The site on this PH domain-containing protein from Myxococcota is a mostly helical surface, where leucine, alanine, valine and a loop tryptophan lie among serines, arginines and aspartates. The chemical problem is to cover the nonpolar parts without stranding the polar groups between them.

The target's sequence: MEILMSRTKKTAVLVAERGGEWSEWVEPLRDDVDDIAIVLQRQGESPSELATRVRERVAELQLEGELVAAALVGGDRWDPDTLSARSLMIRAIVSQMVPTGQGRLFLDGGGRAGRGRHAMQALAAVVEDQVGGGIAVLTQSPAVAPMAPARAA

The starting minibinder, 90 residues long: QEELKEAKEALEKMKKFLESFKENYKNNKGNHDDNLDYLRFVKQFARKFFKSFGFGDDEDSKEYSKELKEQAEELLEAFDEEEEKMEKQQ

The binder's first helix lies along the target's Trp78 and Pro80, while its second crosses the helices bearing Leu83 and Ala122. All structures here are computed, and every verdict on binding is a prediction drawn from the modeled interface, with nothing measured. Each candidate is made from, and compared with, the best design so far, which I call the template.

The first candidate carries K13L. The binder's Lys13, in helix 1, rests on the target's Trp78 and hydrogen-bonds to its backbone. The edit is predicted to stabilize the complex, so this becomes the template. Leu13 gives up the hydrogen bond but stays against the tryptophan, probably a more comfortable neighbor for a hydrocarbon than for a charged side chain.

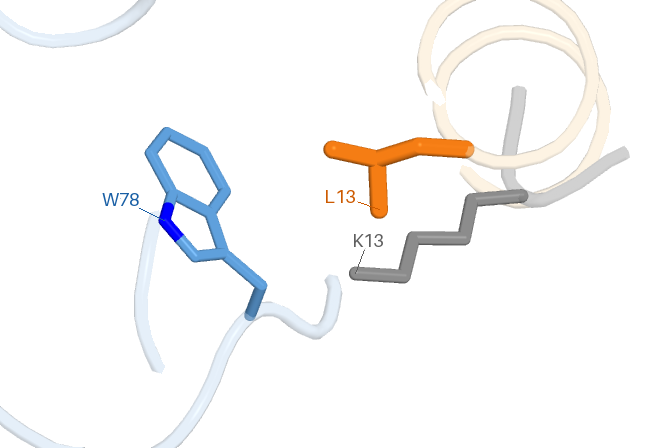
K13L beside the target's Trp78, with the old side chain in gray, the new one in orange and target residues in blue. Dashes in these pictures mark polar contacts in a single prediction; the text counts only contacts that most of the models share.

Q44M replaces a helix 2 glutamine that leans on the target's Val126. Predicted binding is essentially unchanged, and the template keeps Gln44. Methionine meets the same valine, so its extra hydrophobicity apparently finds nothing more to cover.

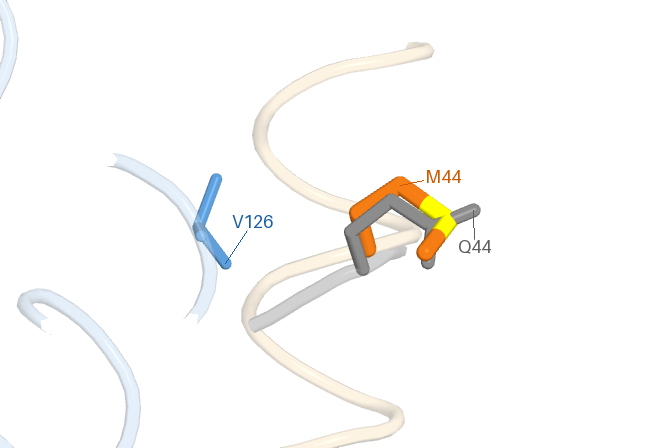
Q44M next to the target's Val126.

F45W and K48Y come together in helix 2. Phe45 sits among the target's Leu83, Ala119, Ala122 and Leu123, while Lys48 lies across Ala122, Ala125 and Val126 and forms a salt bridge with Asp129. This candidate is a much poorer predicted binder. Trp45 reaches the target's Arg86 and hydrogen-bonds to the Ala119 backbone, and Tyr48 trades the salt bridge for a hydrogen bond. Two larger side chains may crowd the helix, though neither can be blamed separately.

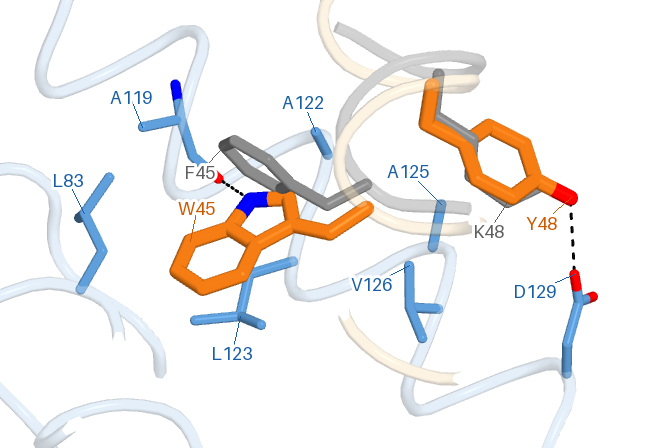
F45W and K48Y with the target's Leu83, Ala119, Ala122, Leu123 and Asp129.

The next candidate combines S20G, F41L and Q44K. In the template, Ser20 grazes the target's Pro80, Phe41 spans Ser87, Leu123, Val126 and Gln130, and Gln44 touches Val126. The set is predicted to destabilize the complex severely, and no reliable binding mode emerges. I suspect the loss of the broad ring at 41, but glycine could also weaken helix 1.

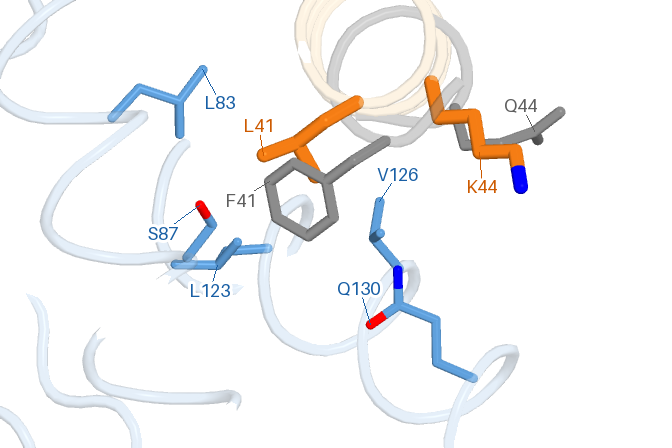
F41L and Q44K near the target's Ser87, Leu123, Val126 and Gln130.

Then come D37A, Y38Q and E73K. Of the old residues, only Tyr38 in helix 2 steadily touches the target, at Ser84; Asp37 nearby and Glu73 in helix 3 do not. The result is a better predicted binder and the new template. Gln38 hydrogen-bonds to the Ser84 backbone, Ala37 brushes the target's Arg91, and Lys73 still has no steady partner. The binder's Phe41 now reaches Arg91 too. A slimmer polar side chain may suit the serine, although this comparison cannot divide the credit.

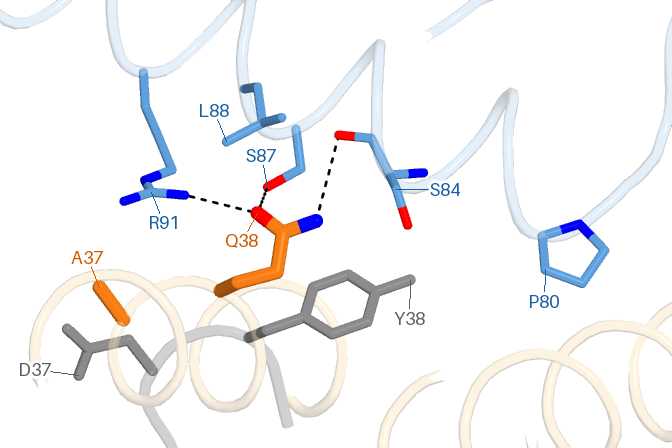
Y38Q and D37A near the target's Ser84, Ser87 and Arg91.

F41M and F45Y alter neighboring rings on helix 2. Phe41 covers the target's Ser87, Arg91, Leu123, Val126 and Gln130, and Phe45 occupies the patch around Leu83 and Ala119. Predicted binding falls sharply, and the model cannot place the binder with any certainty. Methionine lacks a flat face and tyrosine would bring a hydroxyl into nonpolar surroundings; either could be responsible.

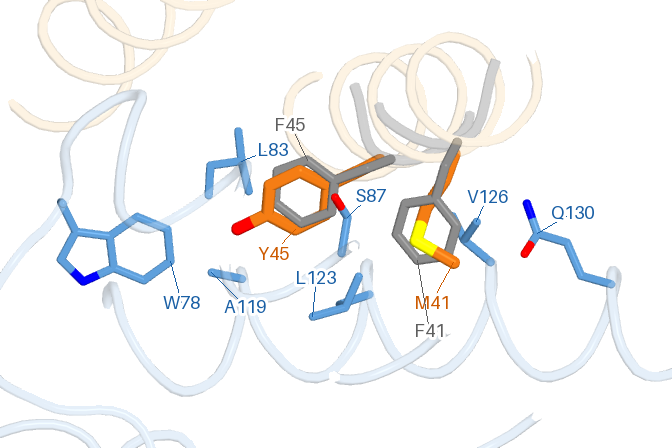
F41M and F45Y with the target's Leu83, Ser87, Ala119, Leu123 and Val126.

Q38F exchanges the glutamine bonded to the target's Ser84 backbone for a phenyl ring. On its own, it is predicted to destabilize the complex greatly. Phe38 lies against Ser84 and Ser87 but cannot hydrogen-bond to them, and the binder's Phe41 loses Arg91. This part of the target seems to need a polar partner.

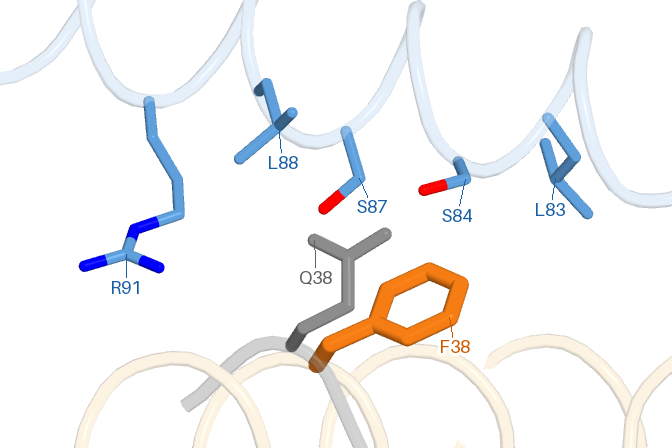
Q38F beside the target's Ser84 and Ser87.

Q38Y puts the original tyrosine back in place of that same Ser84-bonded glutamine. It makes a poorer predicted binder, though the drop is smaller than with phenylalanine. Tyr38 touches Ser84 and hydrogen-bonds to the target's Pro80 backbone, while the binder's Leu13 and Met14 lose contacts. The series suggests that a hydrogen bond helps here and is best delivered without a bulky ring.

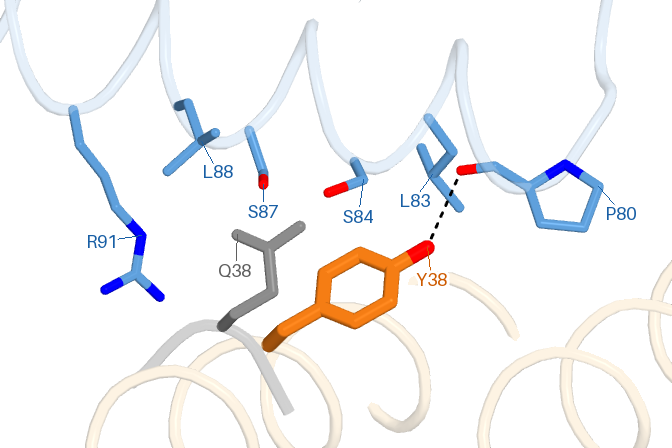
Q38Y near the target's Pro80 and Ser84.

F17I is paired with K48Y. Phe17, in helix 1, covers the target's Pro80, Leu83 and Ser84, and Lys48 makes the salt bridge to Asp129. Together the edits are predicted to destabilize the complex. Ile17 no longer reaches Ser84, and Tyr48 retains the nonpolar contacts but offers Asp129 only a neutral hydrogen bond. Either loss might account for the decline.

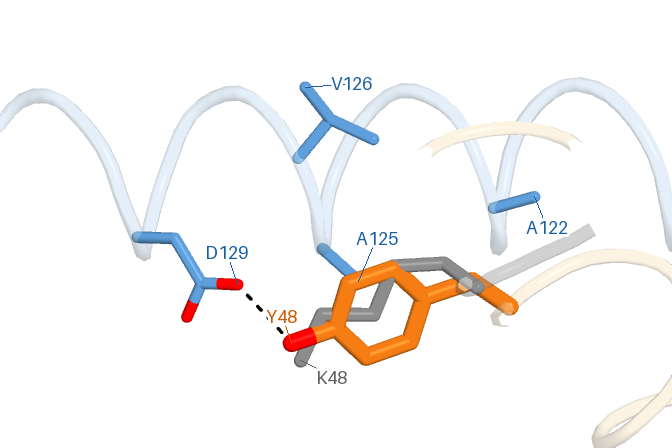
K48Y with the target's Ala122, Ala125, Val126 and Asp129.

A37Y, F45I and F53N all fall in helix 2, where Ala37 skims the target's Arg91, Phe45 contacts Leu83, Ala119, Ala122 and Leu123, and Phe53 rests on His118. This is a poorer predicted binder. Tyr37 gains Ser87, Arg91 and a hydrogen bond to Gln130, but Ile45 touches only Leu123 and Val126, and Asn53 hardly meets His118. New contacts at the edge apparently cannot make up for thinner packing elsewhere.

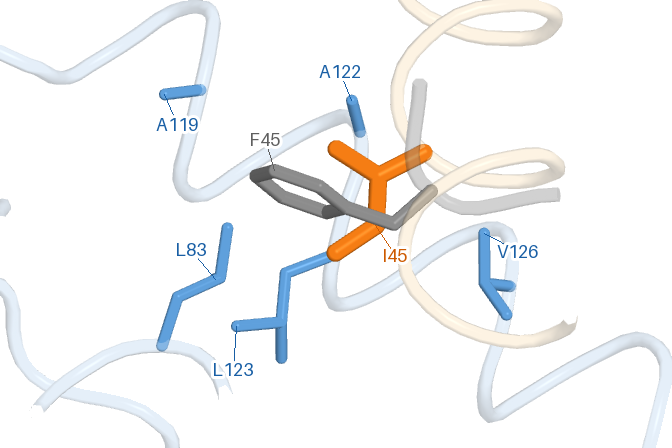
F45I among the target's Leu83, Ala119, Ala122, Leu123 and Val126.

L13Q and K48M edit one helix each. Leu13 by now touches the target's Trp78, Asp79 and Pro80, and Lys48 pairs with Asp129. The complex is predicted to be strongly destabilized. Gln13 holds only Trp78, while Met48 keeps Ala122, Ala125 and Val126 but leaves the aspartate without its partner. Both edits plausibly misplace polarity, adding it over the tryptophan and removing it beside the carboxylate.

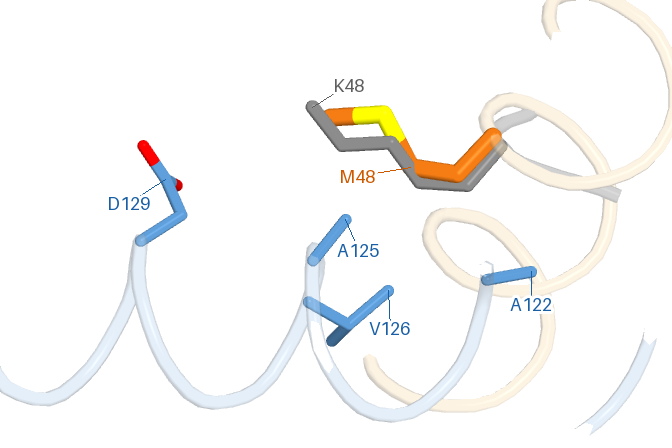
K48M with the target's Ala122, Ala125, Val126 and Asp129.

F17I now appears alone, removing the ring that lies over the target's Pro80, Leu83 and Ser84. The candidate is a poorer predicted binder. Ile17 again misses Ser84, and its branched shape probably matches the proline surface less well than a flat ring. This edit could thus explain the earlier decline with K48Y, leaving that tyrosine's own effect uncertain.

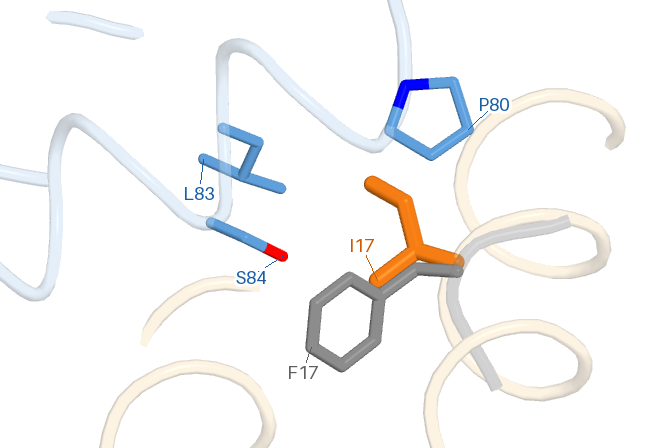
F17I against the target's Pro80, Leu83 and Ser84.

K48H and F53L replace the lysine bridged to the target's Asp129 and the phenylalanine on His118. The pair is predicted to stabilize the complex, and both edits enter the template. His48 preserves the packing on Ala122, Ala125 and Val126 and hydrogen-bonds to Asp129, while Leu53 stays on His118. The binder's Phe41 picks up Ile90 and releases Gln130. A salt bridge seems dispensable at 48, but the contacts do not show which edit brings the gain.

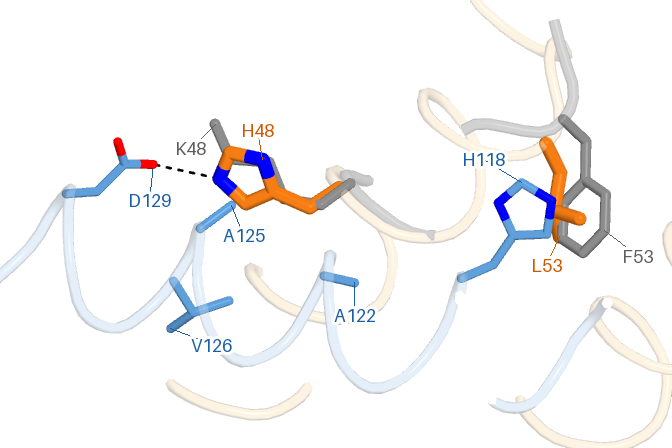
K48H and F53L with the target's His118, Ala122, Ala125, Val126 and Asp129.

Another helix 2 set comprises D34V, V42Q and F45S. Asp34 lightly touches the target's Arg91 and Val42 grazes Leu83 and Ser87, whereas Phe45 is seated between Leu83, Ala119, Ala122 and Leu123. The candidate is a far poorer predicted binder, with no dependable docked arrangement. Serine would leave that hydrophobic space largely empty, which is my leading explanation, though its companions may contribute.

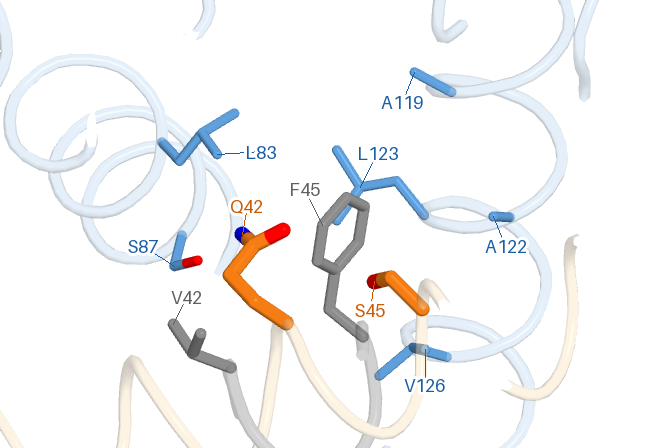
F45S and V42Q near the target's Leu83, Ser87, Ala119 and Leu123.

K62S lies in a binder loop and L68A in helix 3, and neither old residue makes a lasting target contact. The edits are predicted to destabilize the complex. The new residues also stay off the target, yet the binder's Leu13 loses Pro80 and its Phe17 loses Leu83 and Ser84. Direct contacts offer no explanation; perhaps the smaller residue at 68 loosens the bundle supporting helix 1.

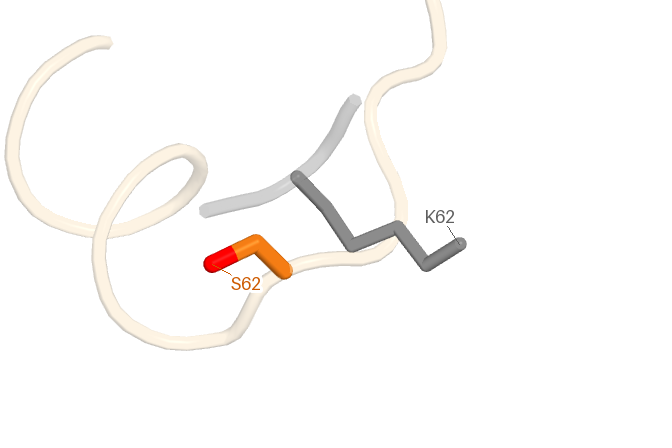
K62S, with the old binder overlaid on the new pose and no target residue close enough to draw.

E6R, E9D and A37V are tried together. In helix 1, Glu6 touches the target's Gly114 and Arg115 and hydrogen-bonds to the arginine's backbone, and Glu9 forms a salt bridge with Arg115; Ala37 just reaches Arg91. A much poorer predicted binder results. Arg6 retains only Gly114, Asp9 scarcely touches Arg115, and Val37 adds no contact. Placing a positive charge near Arg115 while losing the salt bridge is the likely cost.

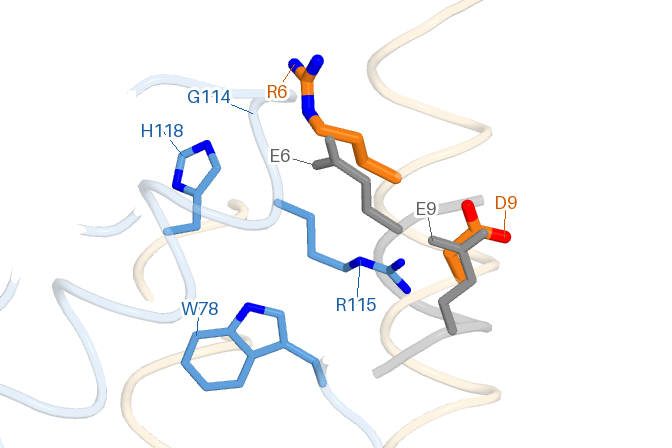
E6R and E9D near the target's Gly114 and Arg115.

E6H, E9D and F49Y change the same two glutamates at the target's Arg115, along with the helix 2 ring that touches Trp78, His118, Ala119 and Ala122. Predicted binding stays about level, and the template stands. His6 packs against Gly114 and Arg115, Asp9 keeps the salt bridge, and Tyr49 retains only His118 and Ala119. Aspartate can therefore reach the arginine, which points toward Arg6 as the trouble in the preceding candidate without proving it.

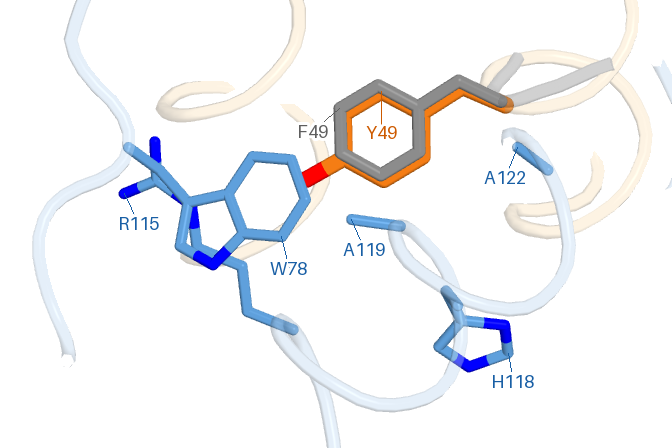
F49Y with the target's Trp78, His118, Ala119 and Ala122.

The best design overall is the template carrying K13L, D37A, Y38Q, E73K, K48H and F53L. It is a far better predicted binder than the start, and its interface is modeled with confidence.

Its sequence: QEELKEAKEALELMKKFLESFKENYKNNKGNHDDNLAQLRFVKQFARHFFKSLGFGDDEDSKEYSKELKEQAKELLEAFDEEEEKMEKQQ

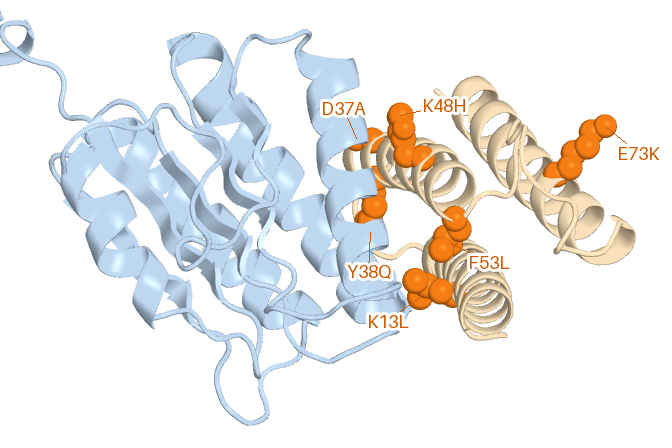
The whole final complex, with the target in pale blue, the binder in pale orange and the side chains that differ from the start as orange spheres.

The predictions favor a nonpolar center made of the binder's Phe41, Phe45 and Phe49, covering the target from Ile90 and Val126 through Leu83 and Leu123 to Trp78 and Ala119. Every candidate that replaces Phe41 or Phe45 is predicted to bind less well, although always with other edits present, while tyrosine at 49 appears tolerable. On helix 1, the models prefer leucine at 13 against the target's Trp78 and an aromatic ring at 17 over Pro80.

Around that center they favor matched polar groups: glutamine at 38 for the target's Ser84, an acid at 9 for Arg115, and at 48 a residue such as histidine that can both pack on Val126 and hydrogen-bond to Asp129. Leucine at 53 suffices against the target's His118, and methionine at 44 offers no predicted advantage. The clearest things to avoid are a ring at 38 and isoleucine at 17. More tentatively, the predictions argue against arginine at 6, a purely nonpolar residue at 48, and trimming side chains that may support the binder's fold away from the interface.